Interviewer: The starting design is an 81-residue minibinder against a bacterial thiopurine S-methyltransferase.

Target: MNWEECYQKKEVFWNKGRPSPPLQQYLERYPVRGRALVPGCGHGHEVALAVEHGLDAVGLDLAPTAIAEARALYPKLAARFVVGDLFNPPAALRSAFDIVLEHTCLSGLHPTLRADYRRGIDLTLRPGGLLIGVWFIDPQLAPGEQGPPFAFPVSGLTALFADGYEIVHDSVPDVSFDKRAGRERVRVLRRAG

Starting binder: NMISEKEVREILEELGLSEEQQEEAVEVLREFKREHPNGTEEDLQEFLAEKSSEAYDSGENKDLPYMLTNVAIEVEQRIKQ

Backbone model:
Amino acid sequence: MNWEECYQKKEVFWNKGRPSPPLQQYLERYPVRGRALVPGCGHGHEVALAVEHGLDAVGLDLAPTAIAEARALYPKLAARFVVGDLFNPPAALRSAFDIVLEHTCLSGLHPTLRADYRRGIDLTLRPGGLLIGVWFIDPQLAPGEQGPPFAFPVSGLTALFADGYEIVHDSVPDVSFDKRAGRERVRVLRRAG
Amino acid sequence: NMISEKEVREILEELGLSEEQQEEAVEVLREFKREHPNGTEEDLQEFLAEKSSEAYDSGENKDLPYMLTNVAIEVEQRIKQ
């Protein structure tokens, strides 16, 4: 999937116009502090949510049009959005974050790139830090569809972070966007330190 | 070819930052030039990262860390060219 082309064509079906309800609920119930990265931030709704909860948040996206649109939507946060590659993150973002907030970044990646995603998280998240994710487990693809969003069973999520991470929260959310109920998992991982 | 003060201001103006905010970031570039008159762009990248971290720790200017991060990313892109 060419994400920049999708943004230029306004084919952004994953953008629901507001932050993830399960992520908002998690941050309301479990206050966290520190520097946060939102990889694949798109239009920046989760960056804005994180800032509302007192986090020093940065949004990262490979698509320049997504970043330009995020800055237009959140002009007071414009400096918080950067164009860059999670798989080869800018030096300024390496080992810089106490928290990574995951929502729909992984599900937009071809399964062959999941190891690169894990490596990008390892390059940006400090030891002892939290990967707070709303993981899209069941995309309910039509027959013959492969993705994105790509199917990603809970066992695959567990396996991807089996070494070096500890599960510290794991639940099925009771709030969600329309048509996502029962298809998401809230899982929070602590990077060993 | 070291990033200029004009180029730093252009980056930050596109982000909607005020002239006062732009001046704060330009002053960091000036500090680098005073402290490292023979410094490379790689040295500047490291300096910007250090100053960004210091600005985070101080908490007094909430935008400065992000302004310096944006400049550092532009410097990194220039190094790769």

How does it sit?

Designer: Mostly on its fourth helix, where Tyr66, Asn70, Ile73 and Glu76 meet a target surface that includes Val58, Ala79, Arg80, Val82 and Pro90. The binder's Leu15 and Tyr56 add contacts from helices one and three. All structures and binding changes here are computed predictions, not observations.

Interviewer: Take p.Tyr56His, where the binder's tyrosine rests against target Arg35. How does this mutant stack up against the start?

Designer: It is predicted to come out ahead, and becomes the parent sequence. Histidine keeps the Arg35 contact and hydrogen-bonds to target Asp56. A compact polar ring probably suits this charged patch.

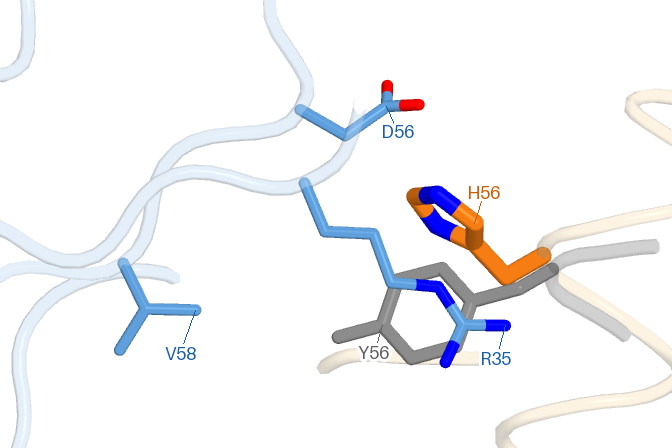
The p.Tyr56His site with target Arg35, Asp56 and Val58, showing the old side chain gray, the new one orange and target residues blue. Here and below, any dashes link polar atoms that lie close in one sampled model; the discussion ignores those that don't recur across predictions.

Interviewer: The backbone of binder Ser53 hydrogen-bonds to target Arg35. Is p.Ser53Gln favourable?

Designer: No, it is predicted to be unfavourable. Glutamine hydrogen-bonds to target Arg35 and Arg126, but holding a flexible side chain still may cost more than those bonds return.

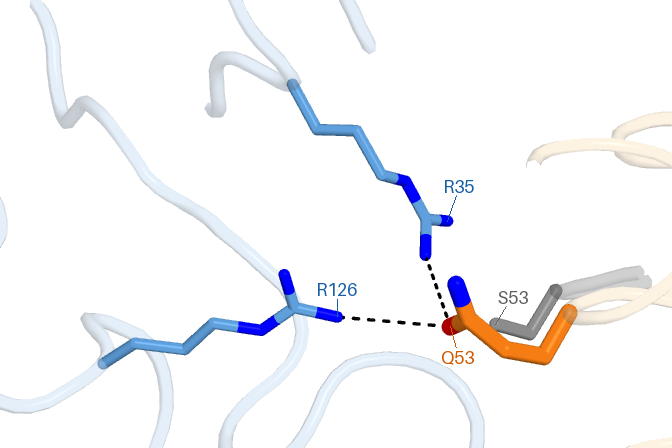
The p.Ser53Gln site with target Arg35 and Arg126.

Interviewer: Binder Gln45 only grazes target Ala91. How does p.Gln45Arg alter recognition?

Designer: Predicted recognition worsens sharply. Arginine finds no stable partner, and contacts shift elsewhere: binder Tyr66 loses its hydrogen bond to target Arg80, and binder Glu76 leaves target Pro90. The cause is unclear.

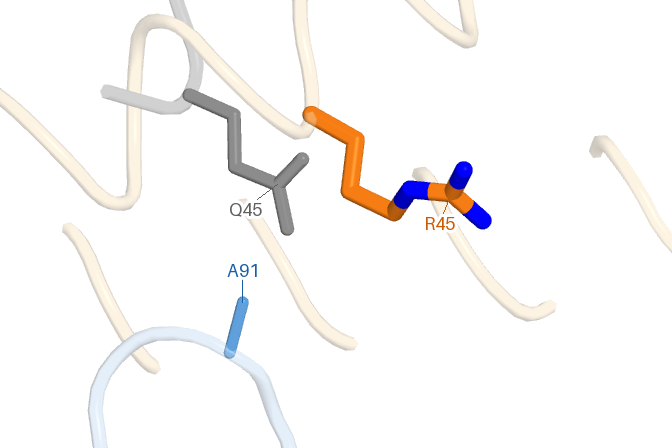
The p.Gln45Arg site with target Ala91.

Interviewer: Binder Thr69 brushes target Ala92 and Leu93. Would one anticipate weaker binding from p.Thr69Met?

Designer: No, better binding is expected, and this mutant becomes the parent sequence. Methionine reaches target Val58, Val82 and Leu93, apparently filling a hydrophobic space that threonine is too short for.

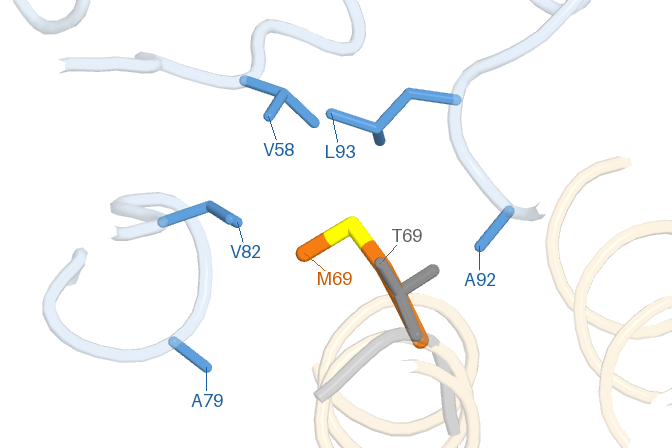
The p.Thr69Met site with target Val58, Val82 and Leu93.

Interviewer: Now p.Ser53Thr with p.Tyr66Phe. The serine barely meets target Arg35; the tyrosine lies against target Val58, Ala79 and Arg80, hydrogen-bonding to the last. How does the pair compare?

Designer: Roughly level in the predictions, so the parent sequence stays. Threonine hydrogen-bonds to Arg35, while phenylalanine keeps the packing, adds target Asp56 and loses the hydrogen bond. The hydroxyl may be dispensable, though the two substitutions could offset each other.

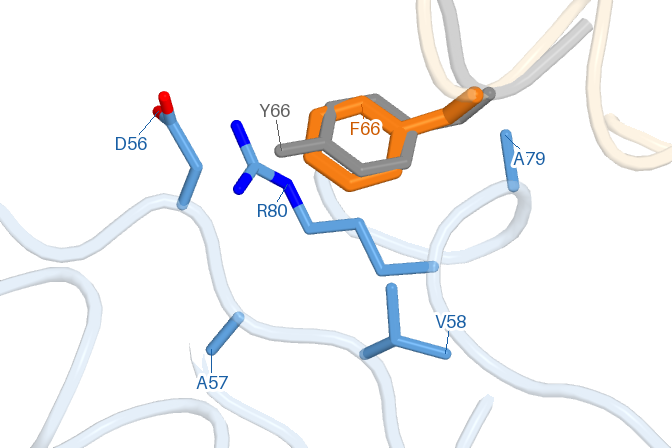
The p.Tyr66Phe site with target Asp56, Val58, Ala79 and Arg80.

Interviewer: Binder Met69 nestles against target Val58, Val82 and Leu93. Is p.Met69Ser a favourable change?

Designer: No, strongly unfavourable by prediction. Serine loses all three contacts and just grazes target Ala92. Like threonine, it seems too short and polar for this spot.

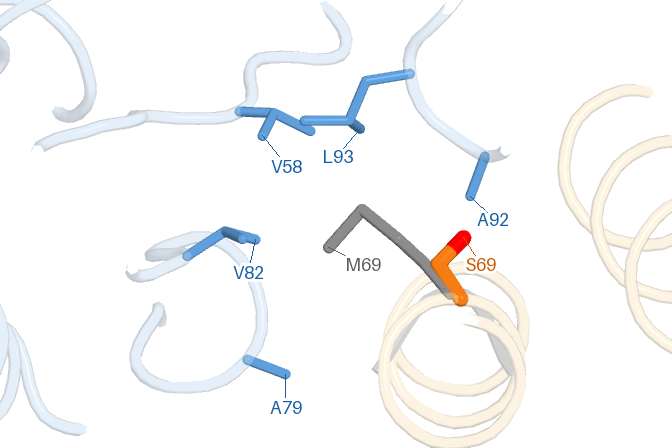
The p.Met69Ser site with target Val58, Val82, Ala92 and Leu93.

Interviewer: Binder Glu76 touches target Pro90 and Ala91, hydrogen-bonding to the alanine's backbone. What does p.Glu76Arg do to recognition?

Designer: Modelled recognition gets much worse. Arginine hydrogen-bonds to target Asn88 and the Pro89 backbone, but brings positive charge close to target Arg94. That repulsion and the lost Ala91 bond probably outweigh the gains.

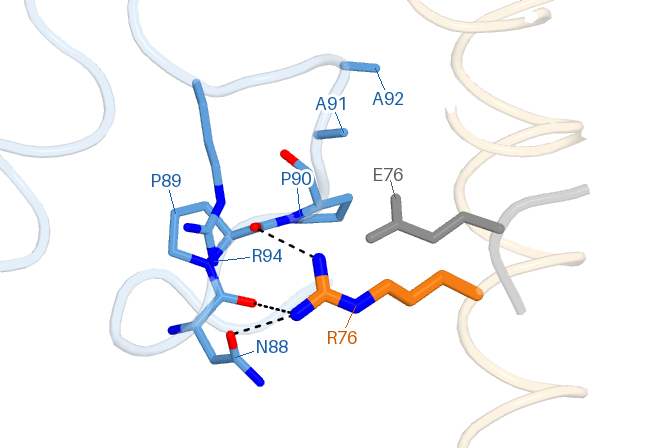
The p.Glu76Arg site with target Asn88, Pro89, Pro90, Ala91 and Arg94.

Interviewer: Next, p.Leu15Gln with p.His56Asp. The leucine contacts target Arg71 and Ala79; the histidine sits against target Arg35 and Asp56, here hydrogen-bonding to Arg35. Should we anticipate weaker binding?

Designer: Yes, much weaker binding is expected. Glutamine keeps only Arg71, and the new aspartate has no lasting contact, perhaps repelled by the target's Asp56. Either substitution could be responsible.

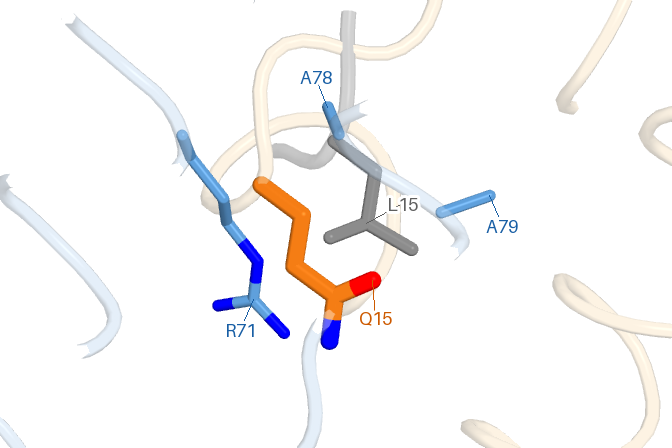
The p.Leu15Gln site with target Arg71, Ala78 and Ala79.

Interviewer: Binder Tyr66 still covers target Val58, Ala79 and Arg80. How does p.Tyr66Lys stack up against the parent sequence?

Designer: Far behind, in the model. Lysine retains only the Ala79 packing and puts a positive charge beside Arg80, a likely source of repulsion.

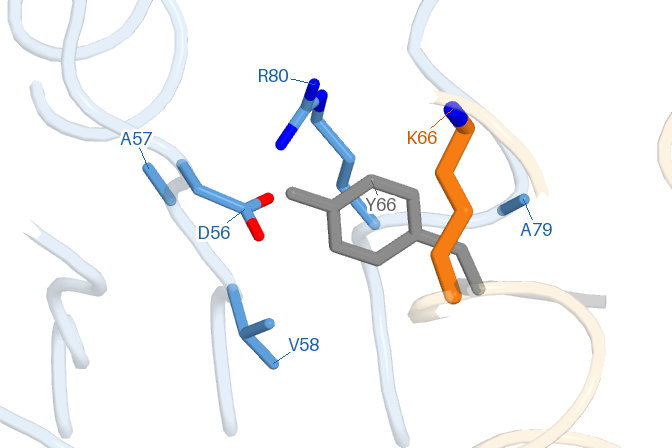
The p.Tyr66Lys site with target Val58, Ala79 and Arg80.

Interviewer: Consider p.Tyr66Asn with p.Asn70Val, replacing that ring and an asparagine that hydrogen-bonds to the backbone of target Ala79. Is that favourable?

Designer: No, the prediction is unfavourable. Binder Asn66 takes over the backbone bond and Val70 touches Ala79, but binder Met69 loses target Val82. Reduced hydrophobic packing may matter, though the substitutions cannot be judged separately.

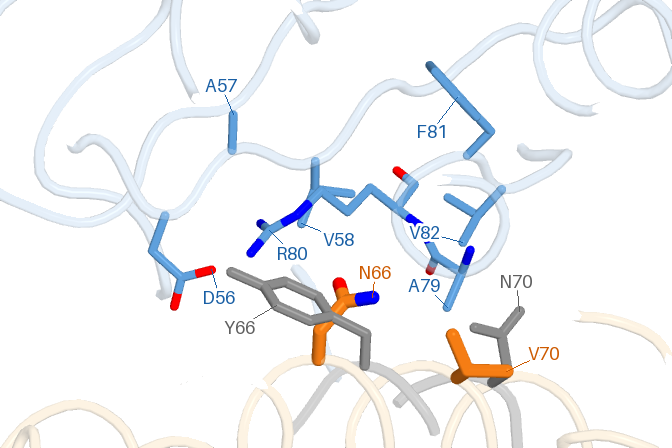
The p.Tyr66Asn and p.Asn70Val sites with target Val58, Ala79, Arg80 and Val82.

Interviewer: And p.Tyr66Glu, in place of the tyrosine bonded to target Arg80? How does recognition change?

Designer: It worsens in the model. Glutamate forms a salt bridge with Arg80, but sits near target Asp56 and gives up target Val58. With both charges nearby, either sign at this position probably meets some repulsion.

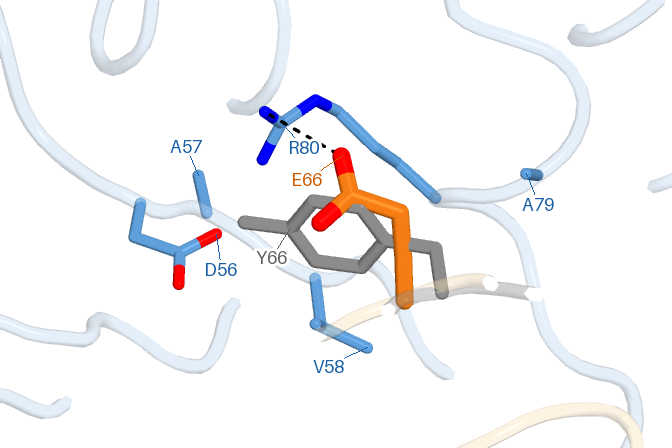
The p.Tyr66Glu site with target Asp56, Val58 and Arg80.

Interviewer: Back to binder Gln45 and its faint contact with target Ala91. Would p.Gln45Asp be expected to bind less well?

Designer: Yes, weaker binding is predicted. Aspartate grazes Ala91 just as glutamine does, so the contacts offer no explanation.

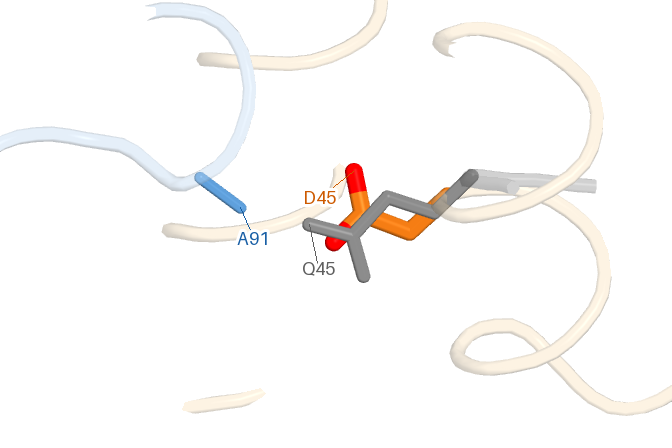
The p.Gln45Asp site with target Ala91.

Interviewer: With binder Asn70 bonded to the backbone of target Ala79, how does p.Asn70Trp compare?

Designer: It falls far behind the parent sequence in predicted binding. The binder adopts a different pose, with tryptophan against target Arg35, Val58 and Phe97 and hydrogen-bonded to the Ala92 backbone. The ring is probably too bulky for the original arrangement.

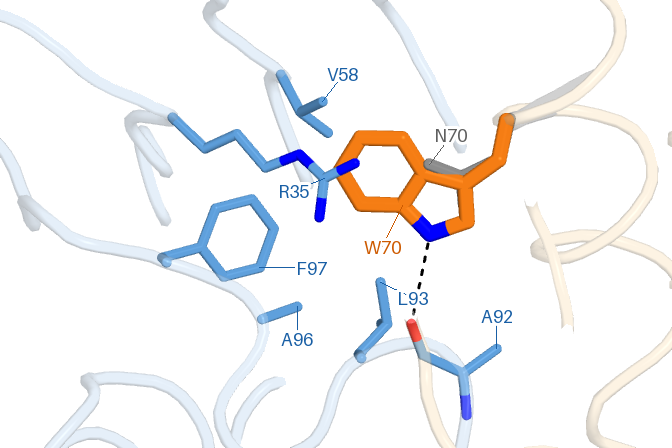
The p.Asn70Trp site with target Arg35, Val58, Ala92 and Phe97, the old binder laid onto the new pose.

Interviewer: What about p.Tyr66Ala with p.Asn70Met? The old residues pack against target Val58, Ala79 and Arg80 and hydrogen-bond to the latter two. Is the change favourable?

Designer: Yes, it is predicted to be favourable, and this becomes the parent sequence. Alanine touches only Arg80, methionine lies against Ala79 and target Val82, and the backbone of binder Lys62 gains a hydrogen bond to Arg80. Removing the ring may let the helix settle while methionine supplies hydrophobic contact, but neither substitution is tested alone.

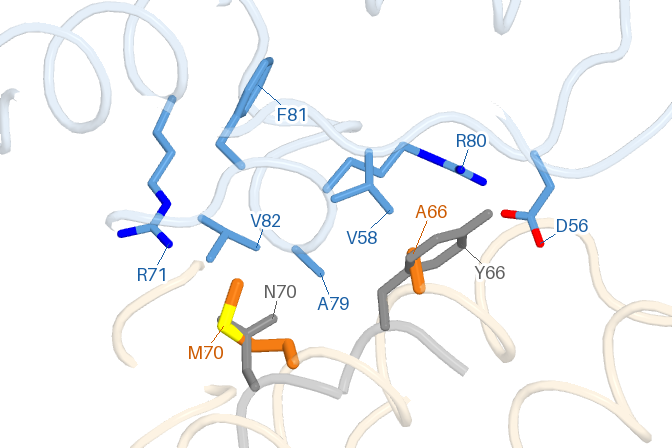
The p.Tyr66Ala and p.Asn70Met sites with target Ala79, Arg80 and Val82.

Interviewer: Binder Pro65 rests on target Asp56. How does p.Pro65Tyr affect recognition?

Designer: Predicted recognition deteriorates greatly. Tyrosine touches target Arg35, Asp56 and Val58, but binder Ser52 and Lys62 lose their hydrogen bonds to target Arg35 and Arg80, and binder Met69 leaves target Phe97. The ring may crowd the interface, or proline may help shape the start of the helix.

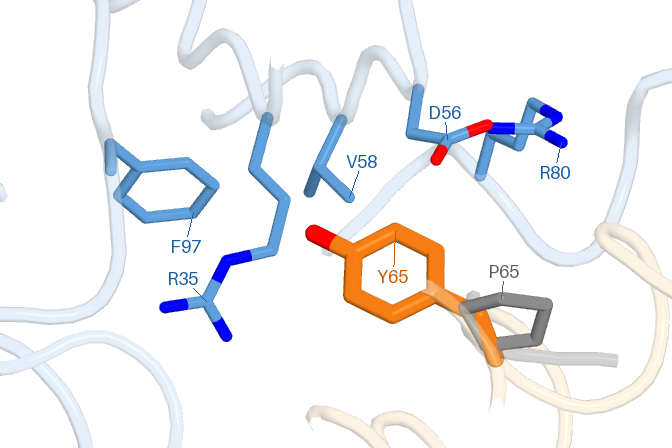
The p.Pro65Tyr site with target Arg35, Asp56, Val58, Arg80 and Phe97.

Interviewer: Which design comes out best overall?

Designer: The one carrying p.Tyr56His, p.Tyr66Ala, p.Thr69Met and p.Asn70Met. It is predicted to bind far better than the start, with a confidently modelled interface.

Final binder: NMISEKEVREILEELGLSEEQQEEAVEVLREFKREHPNGTEEDLQEFLAEKSSEAHDSGENKDLPAMLMMVAIEVEQRIKQ

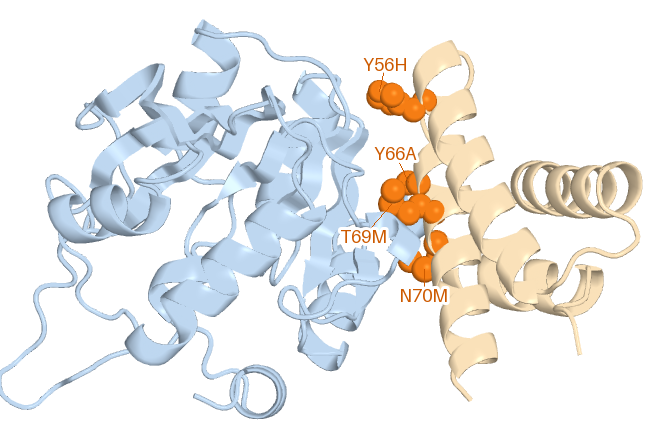
The whole final complex, with the target pale blue, the binder pale orange and side chains that differ from the start as orange spheres.

Interviewer: So what does this target want from a binder?

Designer: The predictions favour a hydrophobic stripe along helix four, with binder Met69, Met70 and Ile73 covering target Ala79, Val82, Pro90, Leu93 and Phe97. Position 69 needs nonpolar reach. Methionine at 70 is favoured together with alanine at 66.

Around that stripe, they favour binder His56 beside target Arg35 and Asp56, and Glu76 bonded to the backbone of target Ala91. Binder Ser52 also bonds to target Arg35, while the Lys62 backbone and a salt bridge from Asp63 hold target Arg80.

They disfavour charge at binder positions 45 and 66, arginine at 76, glutamine at 53, short polar residues at 69, and bulky rings at 65 or 70. Extra hydrogen bonds or salt bridges alone do not ensure better predicted binding, particularly when they bring like charges together.